Mutational analysis of a minibinder against a DUF2007 domain-containing protein

The target is a DUF2007 domain-containing protein from Thalassoglobus.

Target sequence: MSDENLVPIYTTRDISKADVIRAALEGEGIRCEMENEHQGGFTGVTKVRLFVLEGDKDKAVEFIDVHEDGDETDDPA

Starting binder sequence: SMRRYMLRLVRLFVRIIRRDPRARKLKKDFVDLVAALMNGEASRRVPRRHRRLRRALRRAAPGNPDVDRLIRALEDAMEAVKERLARQ

Predicted starting complex, target first:
Amino acid sequence: MSDENLVPIYTTRDISKADVIRAALEGEGIRCEMENEHQGGFTGVTKVRLFVLEGDKDKAVEFIDVHEDGDETDDPA
Amino acid sequence: SMRRYMLRLVRLFVRIIRRDPRARKLKKDFVDLVAALMNGEASRRVPRRHRRLRRALRRAAPGNPDVDRLIRALEDAMEAVKERLARQ
């Protein structure tokens, strides 16, 4: 039983951007799930998150340069 | 409809970076341009980003036939966006 948790690796308000990144990760053989965070839909900004298996985190992070995260502090140290 | 363009663009880009790893640094520029096209952008930034990406890909992956294929596929997607907007 490989009980690997899905961990977040990317957050964006641009659903199209998330979809492109997910497709690229899957083309590299990394399972990637996309999940909506704030489903206000019509008036609010919808955020999406991309998740990968914990064992794929370092590979996915290196692939997508996760320090680009949209509209928050993107310098986490 | 724009999704099929996106999938082809991504497939070509993944093939490029597998053969020519120096092109991995262009991932952000590629993703940003394709996402803009998926969102229906037809501003003057789009052709400028396309030209910049074309030059950078040719430098990073010289002689890779998928580079020219990707550049043409991007042009097709750009035309598709213009055509959609013209119908509005």

All structures and effects described here are the expectations of a computational model, not measurements, and real binding may differ.

Step 1. Versus the starting design, K27F/H50Y is predicted to bind better, and becomes the incumbent. In binder helix 2, K27 lies against target F63 and hydrogen-bonds to its backbone. F27 gives up that bond but covers a hydrophobic patch formed by target I21, A24, F63 and I64. Position 50, in helix 3, has no stable contact with either side chain. Burial of the aromatic ring is the likelier source of the gain, although neither mutation is tested alone.

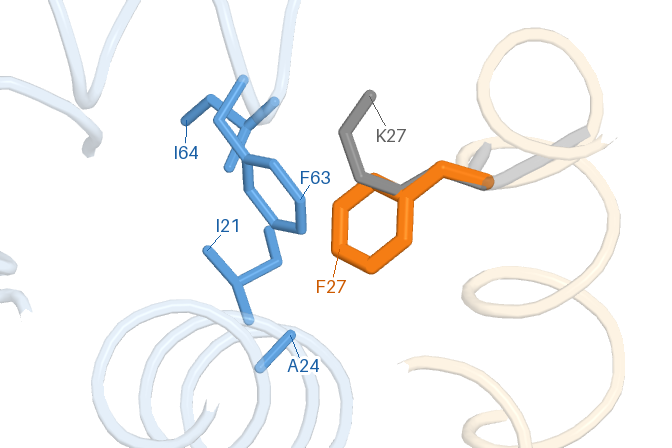
K27F beside target I21, A24, F63 and I64, with the old side chain in gray, the new one in orange and target residues in blue. Only one of the repeated predictions is pictured each time, with dashes for its possible hydrogen bonds; the text goes by what most predictions agree on, which may be fewer bonds.

Step 2. It would seem that R24W leaves predicted affinity about where it was. In helix 2, R24 only grazes target F63, whereas the tryptophan rests against it and hydrogen-bonds to its backbone. Binder M6 also gains contact with target D19. These additions bring no evident benefit, and the incumbent stays.

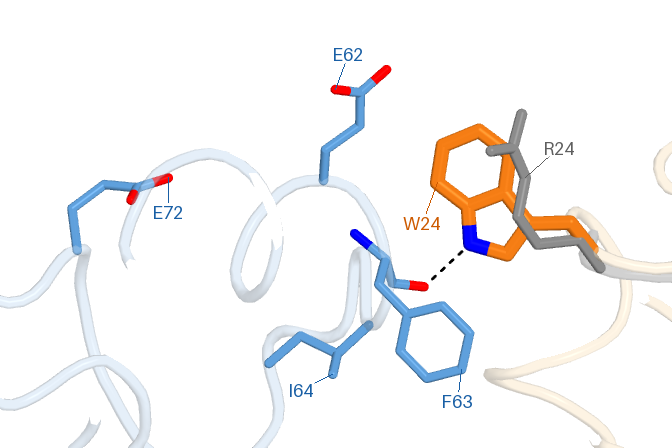
R24W near target E62, F63, I64 and E72.

Step 3. By the model's reckoning, R24F/M38E is a far weaker binder than the incumbent. It cannot be placed reliably on the target, so its contacts are unknown. Since position 24 tolerates tryptophan, suspicion leans toward M38E, which replaces a helix 2 methionine lying against target S16 with a negative charge, on a surface bearing target D14 and D19.

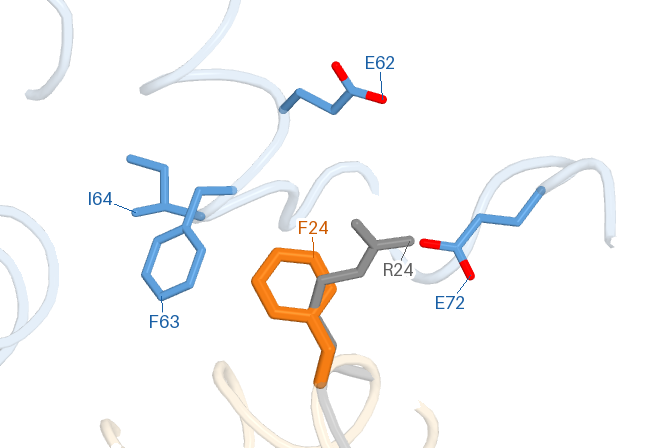
R24F, overlaid on the earlier pose, near target E62, F63, I64 and E72.

Step 4. Predicted binding by the N39D variant resembles that of the incumbent, which is retained. N39, in helix 2, hydrogen-bonds to target D14 and S16. The aspartate keeps the S16 bond but puts like charge beside D14. Binder M38 loses contact with target S16, while binder R3 escapes its unfavorable proximity to target R22, so the changes may offset one another.

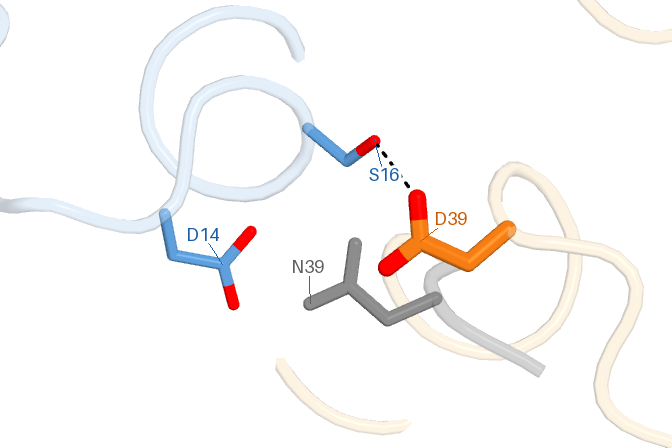
N39D with target D14 and S16.

Step 5. Per the model, V10M/I17R lowers affinity sharply. Both positions lie in helix 1. M10 touches target V20, A23 and A24, as the valine does, and R17 keeps the isoleucine's contact with target F63 while adding hydrogen bonds to the backbone of E62 and F63. Binder M6 gains target D19, and binder M38 loses target S16. These contacts do not explain so large a decline.

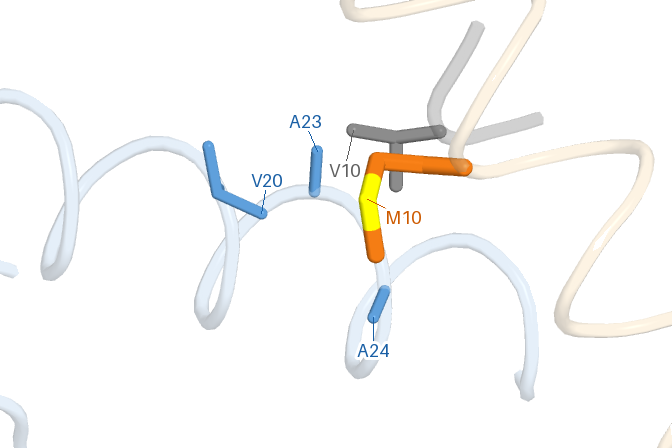
V10M with target V20, A23 and A24.

Step 6. Versus the incumbent, N39K is expected to bind about equally well and is not adopted. The asparagine's hydrogen bonds give way to a salt bridge with target D14 and packing against target S16. Position 39 thus accepts neutral, acidic and basic polar side chains, perhaps because water weakens charge interactions at the rim of the interface.

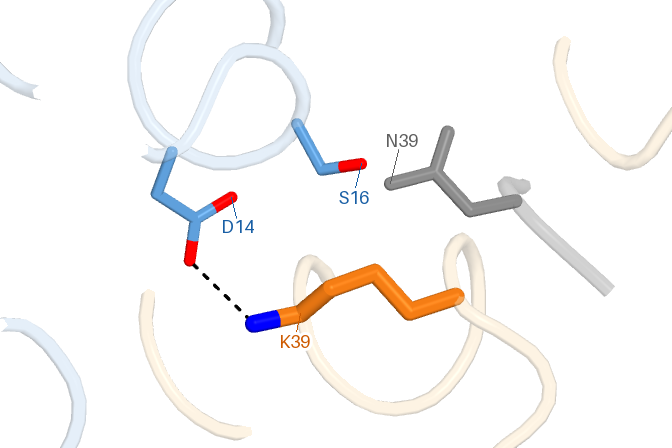
N39K with target D14 and S16.

Step 7. It would seem that R3E/V34I leaves predicted affinity much lower. In helix 1, R3 forms a salt bridge with target D19, despite lying near target R22; the glutamate holds no lasting contact. In helix 2, I34 meets target V20 just as the valine does. The lost salt bridge is a plausible cause, but crowding by the larger isoleucine cannot be excluded.

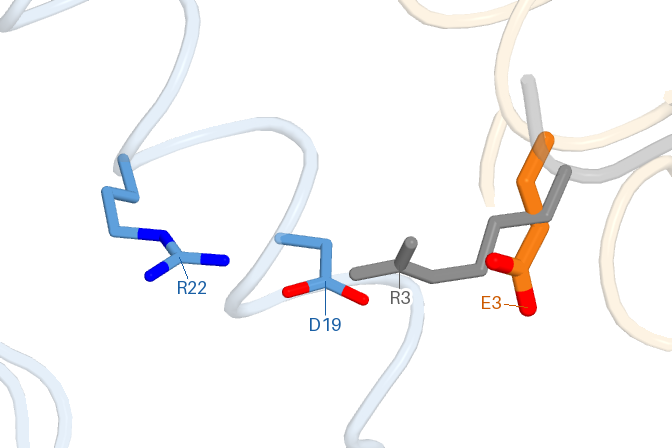
R3E with target D19 and R22.

Step 8. By the model's reckoning, A35Q makes a much weaker binder than the incumbent. A35, in helix 2, sits against target S16 and K17. The glutamine keeps K17 and reaches target D14, forming a hydrogen bond, but loses S16. The helices probably approach too closely here for a long side chain, and the new bond does not compensate.

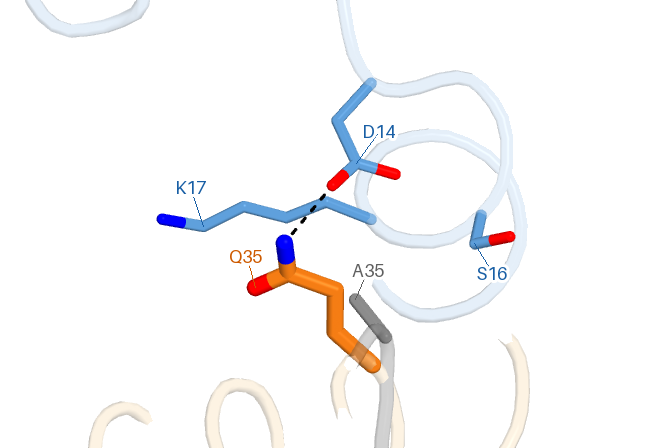
A35Q with target D14, S16 and K17.

Step 9. Predicted binding by L7A/A35R trails that of the incumbent by a wide margin, and no trustworthy arrangement of the complex emerges. L7, in helix 1, only brushes target D19 and A23. An arginine at 35 would bring bulk and like charge up to target K17, which fits the preceding step, though shortening L7 may also contribute.

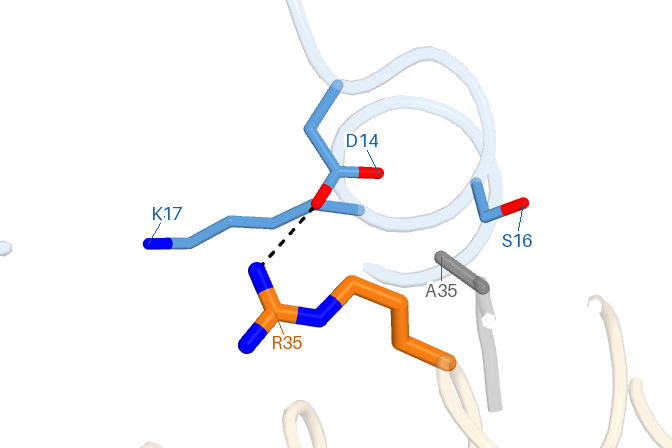
A35R with target D14, S16 and K17.

Step 10. Per the model, V10M/F27L greatly lowers affinity, and the binder's placement becomes uncertain. Leucine offers less surface than phenylalanine to the patch around target I21 and F63, while methionine lengthens the side chain facing target V20, A23 and A24. V10M now appears in both this decline and that of step 5, but the cost of F27L remains unresolved.

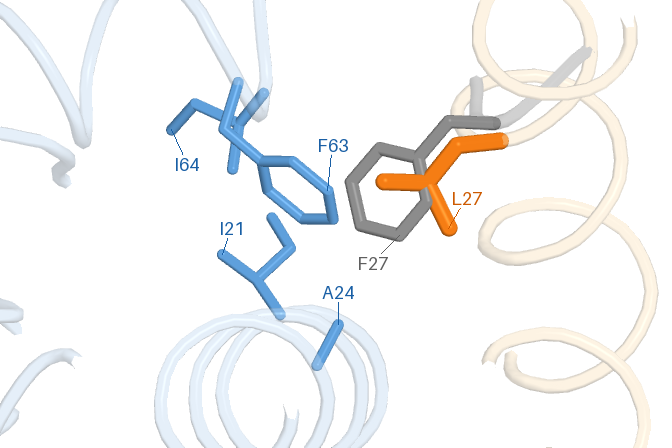
F27L, overlaid on the earlier pose, with target I21, A24, F63 and I64.

Step 11. Versus the incumbent, I17R is predicted to bind better, and is carried forward. Like the isoleucine, the arginine lies against target F63, so its contacts alone do not explain the gain. Its positive charge may suit the neighborhood of target E28 and E62. Because I17R helps by itself, V10M is the likely liability in step 5, perhaps overfilling a space suited to valine.

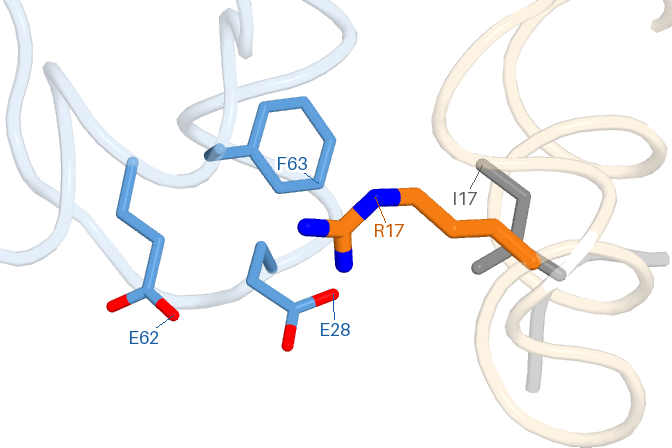
I17R with target E28, E62 and F63.

Step 12. It would seem that F30M leaves predicted affinity lower. F30, in helix 2, makes only marginal contact with target V20, and the methionine makes none that persists. Binder L7, V10 and V14 gain contacts with target A23, V20 and F63, respectively, without rescuing the variant. The ring may serve mainly to brace the binder's own helices.

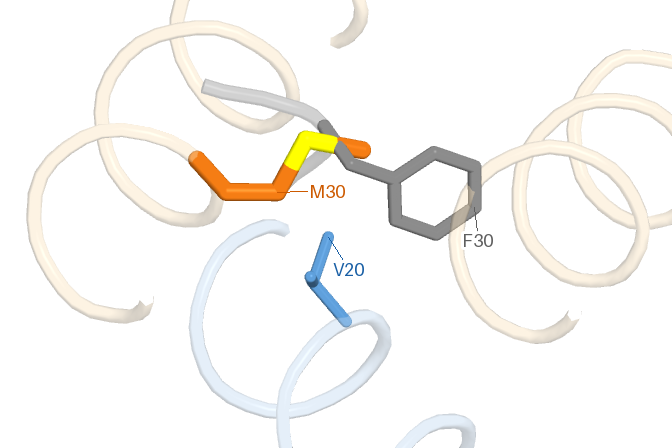
F30M near target V20.

Step 13. By the model's reckoning, R17K/F27Y is a far weaker binder than the incumbent. The binder's new lysine keeps contact with target F63 and adds a salt bridge to target E28. The tyrosine retains target A24, F63 and I64 but loses I21. Its hydroxyl may be poorly accommodated in this hydrophobic patch, although the loss of the arginine could also matter.

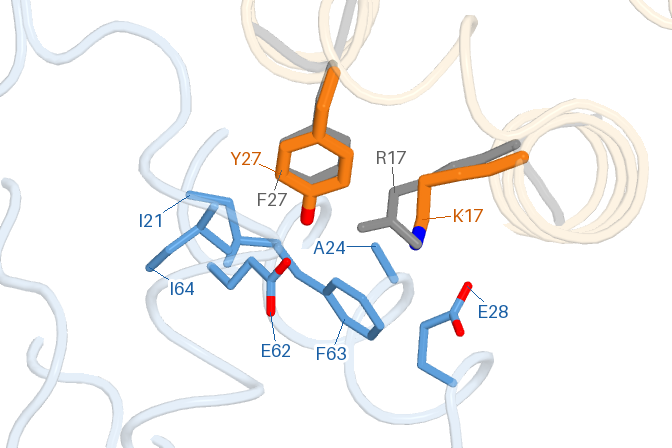
R17K and F27Y with target I21, A24, E28, E62, F63 and I64.

Step 14. Predicted binding by R3E/V14Y falls far behind that of the incumbent. E3 again forfeits the salt bridge to target D19. In helix 1, V14 rests on target A24, whereas the tyrosine lies against target E28 and F63 and hydrogen-bonds to E28. Binder R18 loses its salt bridge to that glutamate, and binder M38 loses target S16. The recurrence of R3E casts suspicion on it without clearing V14Y.

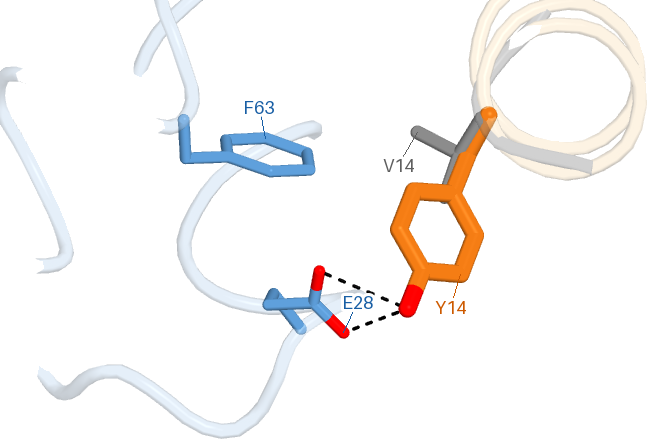
V14Y with target E28 and F63, the old binder overlaid on the new pose.

Step 15. Per the model, V14L/K25A probably leaves affinity little changed, and the incumbent stands. The leucine extends the valine's contact with target A24 to G27, E28 and F63, and binder M6 gains target A23. Position 25, in helix 2, does not engage the target as lysine or alanine. There appears to be room for leucine at 14, but no clear reward.

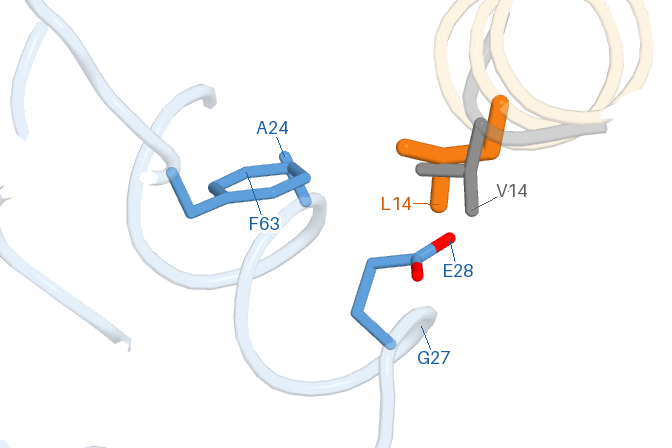
V14L with target A24, G27, E28 and F63.

Step 16. Versus the incumbent, K25N/A35S is predicted to bind worse. Position 25 remains out of contact, and the serine meets target S16 and K17 as the alanine does, so the contacts offer no explanation. A hydroxyl may be unwelcome in the close fit at 35, and both substitutions could make helix 2 less stable.

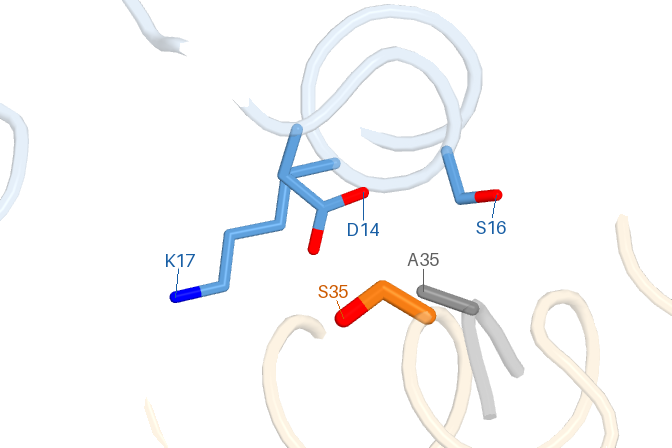
A35S with target D14, S16 and K17.

The best design is the incumbent from step 11, carrying I17R/K27F/H50Y. It is predicted to bind far better than the starting design, and its interface is modelled with confidence.

Final binder sequence: SMRRYMLRLVRLFVRIRRRDPRARKLFKDFVDLVAALMNGEASRRVPRRYRRLRRALRRAAPGNPDVDRLIRALEDAMEAVKERLARQ

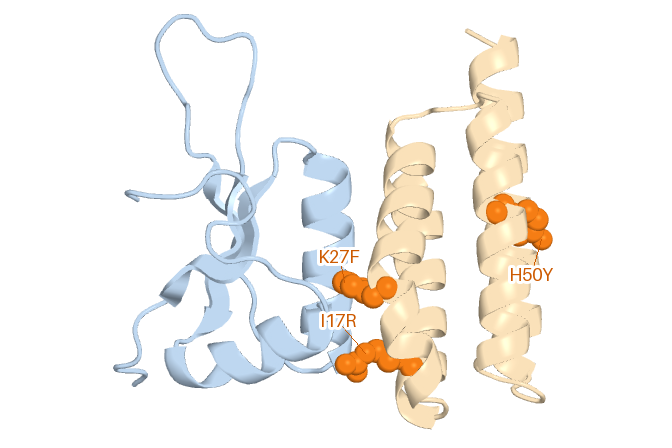
The final complex, with the target in pale blue, the binder in pale orange and side chains that differ from the start as orange spheres.

The predictions favor a binder whose first two helices enclose the target's hydrophobic surface with closely fitted side chains. Phenylalanine at binder position 27 covers target I21, A24, F63 and I64; variants containing leucine or tyrosine there fare poorly, though each has a second mutation. Binder M6, V10, V31 and V34 cover target V20 and its neighbors, with F30 as a probable support. Valine is favored over methionine at 10, position 14 accepts valine or leucine, and alanine is the best residue tried at 35, against target S16 and K17.

Around this core, the predictions favor arginine at binder position 17, beside target F63. The model also pairs binder R3 with target D19, binder R18 with target E28, and binder D32 with target K17, although the last two pairs are never mutated. Binder position 39 tolerates varied polar residues, and tryptophan at 24 offers no evident advantage. Long side chains at 10 and 35 are best avoided, as are, more tentatively, acidic residues at 3 and 38. Added hydrogen bonds or contacts do not by themselves improve predicted binding to this target.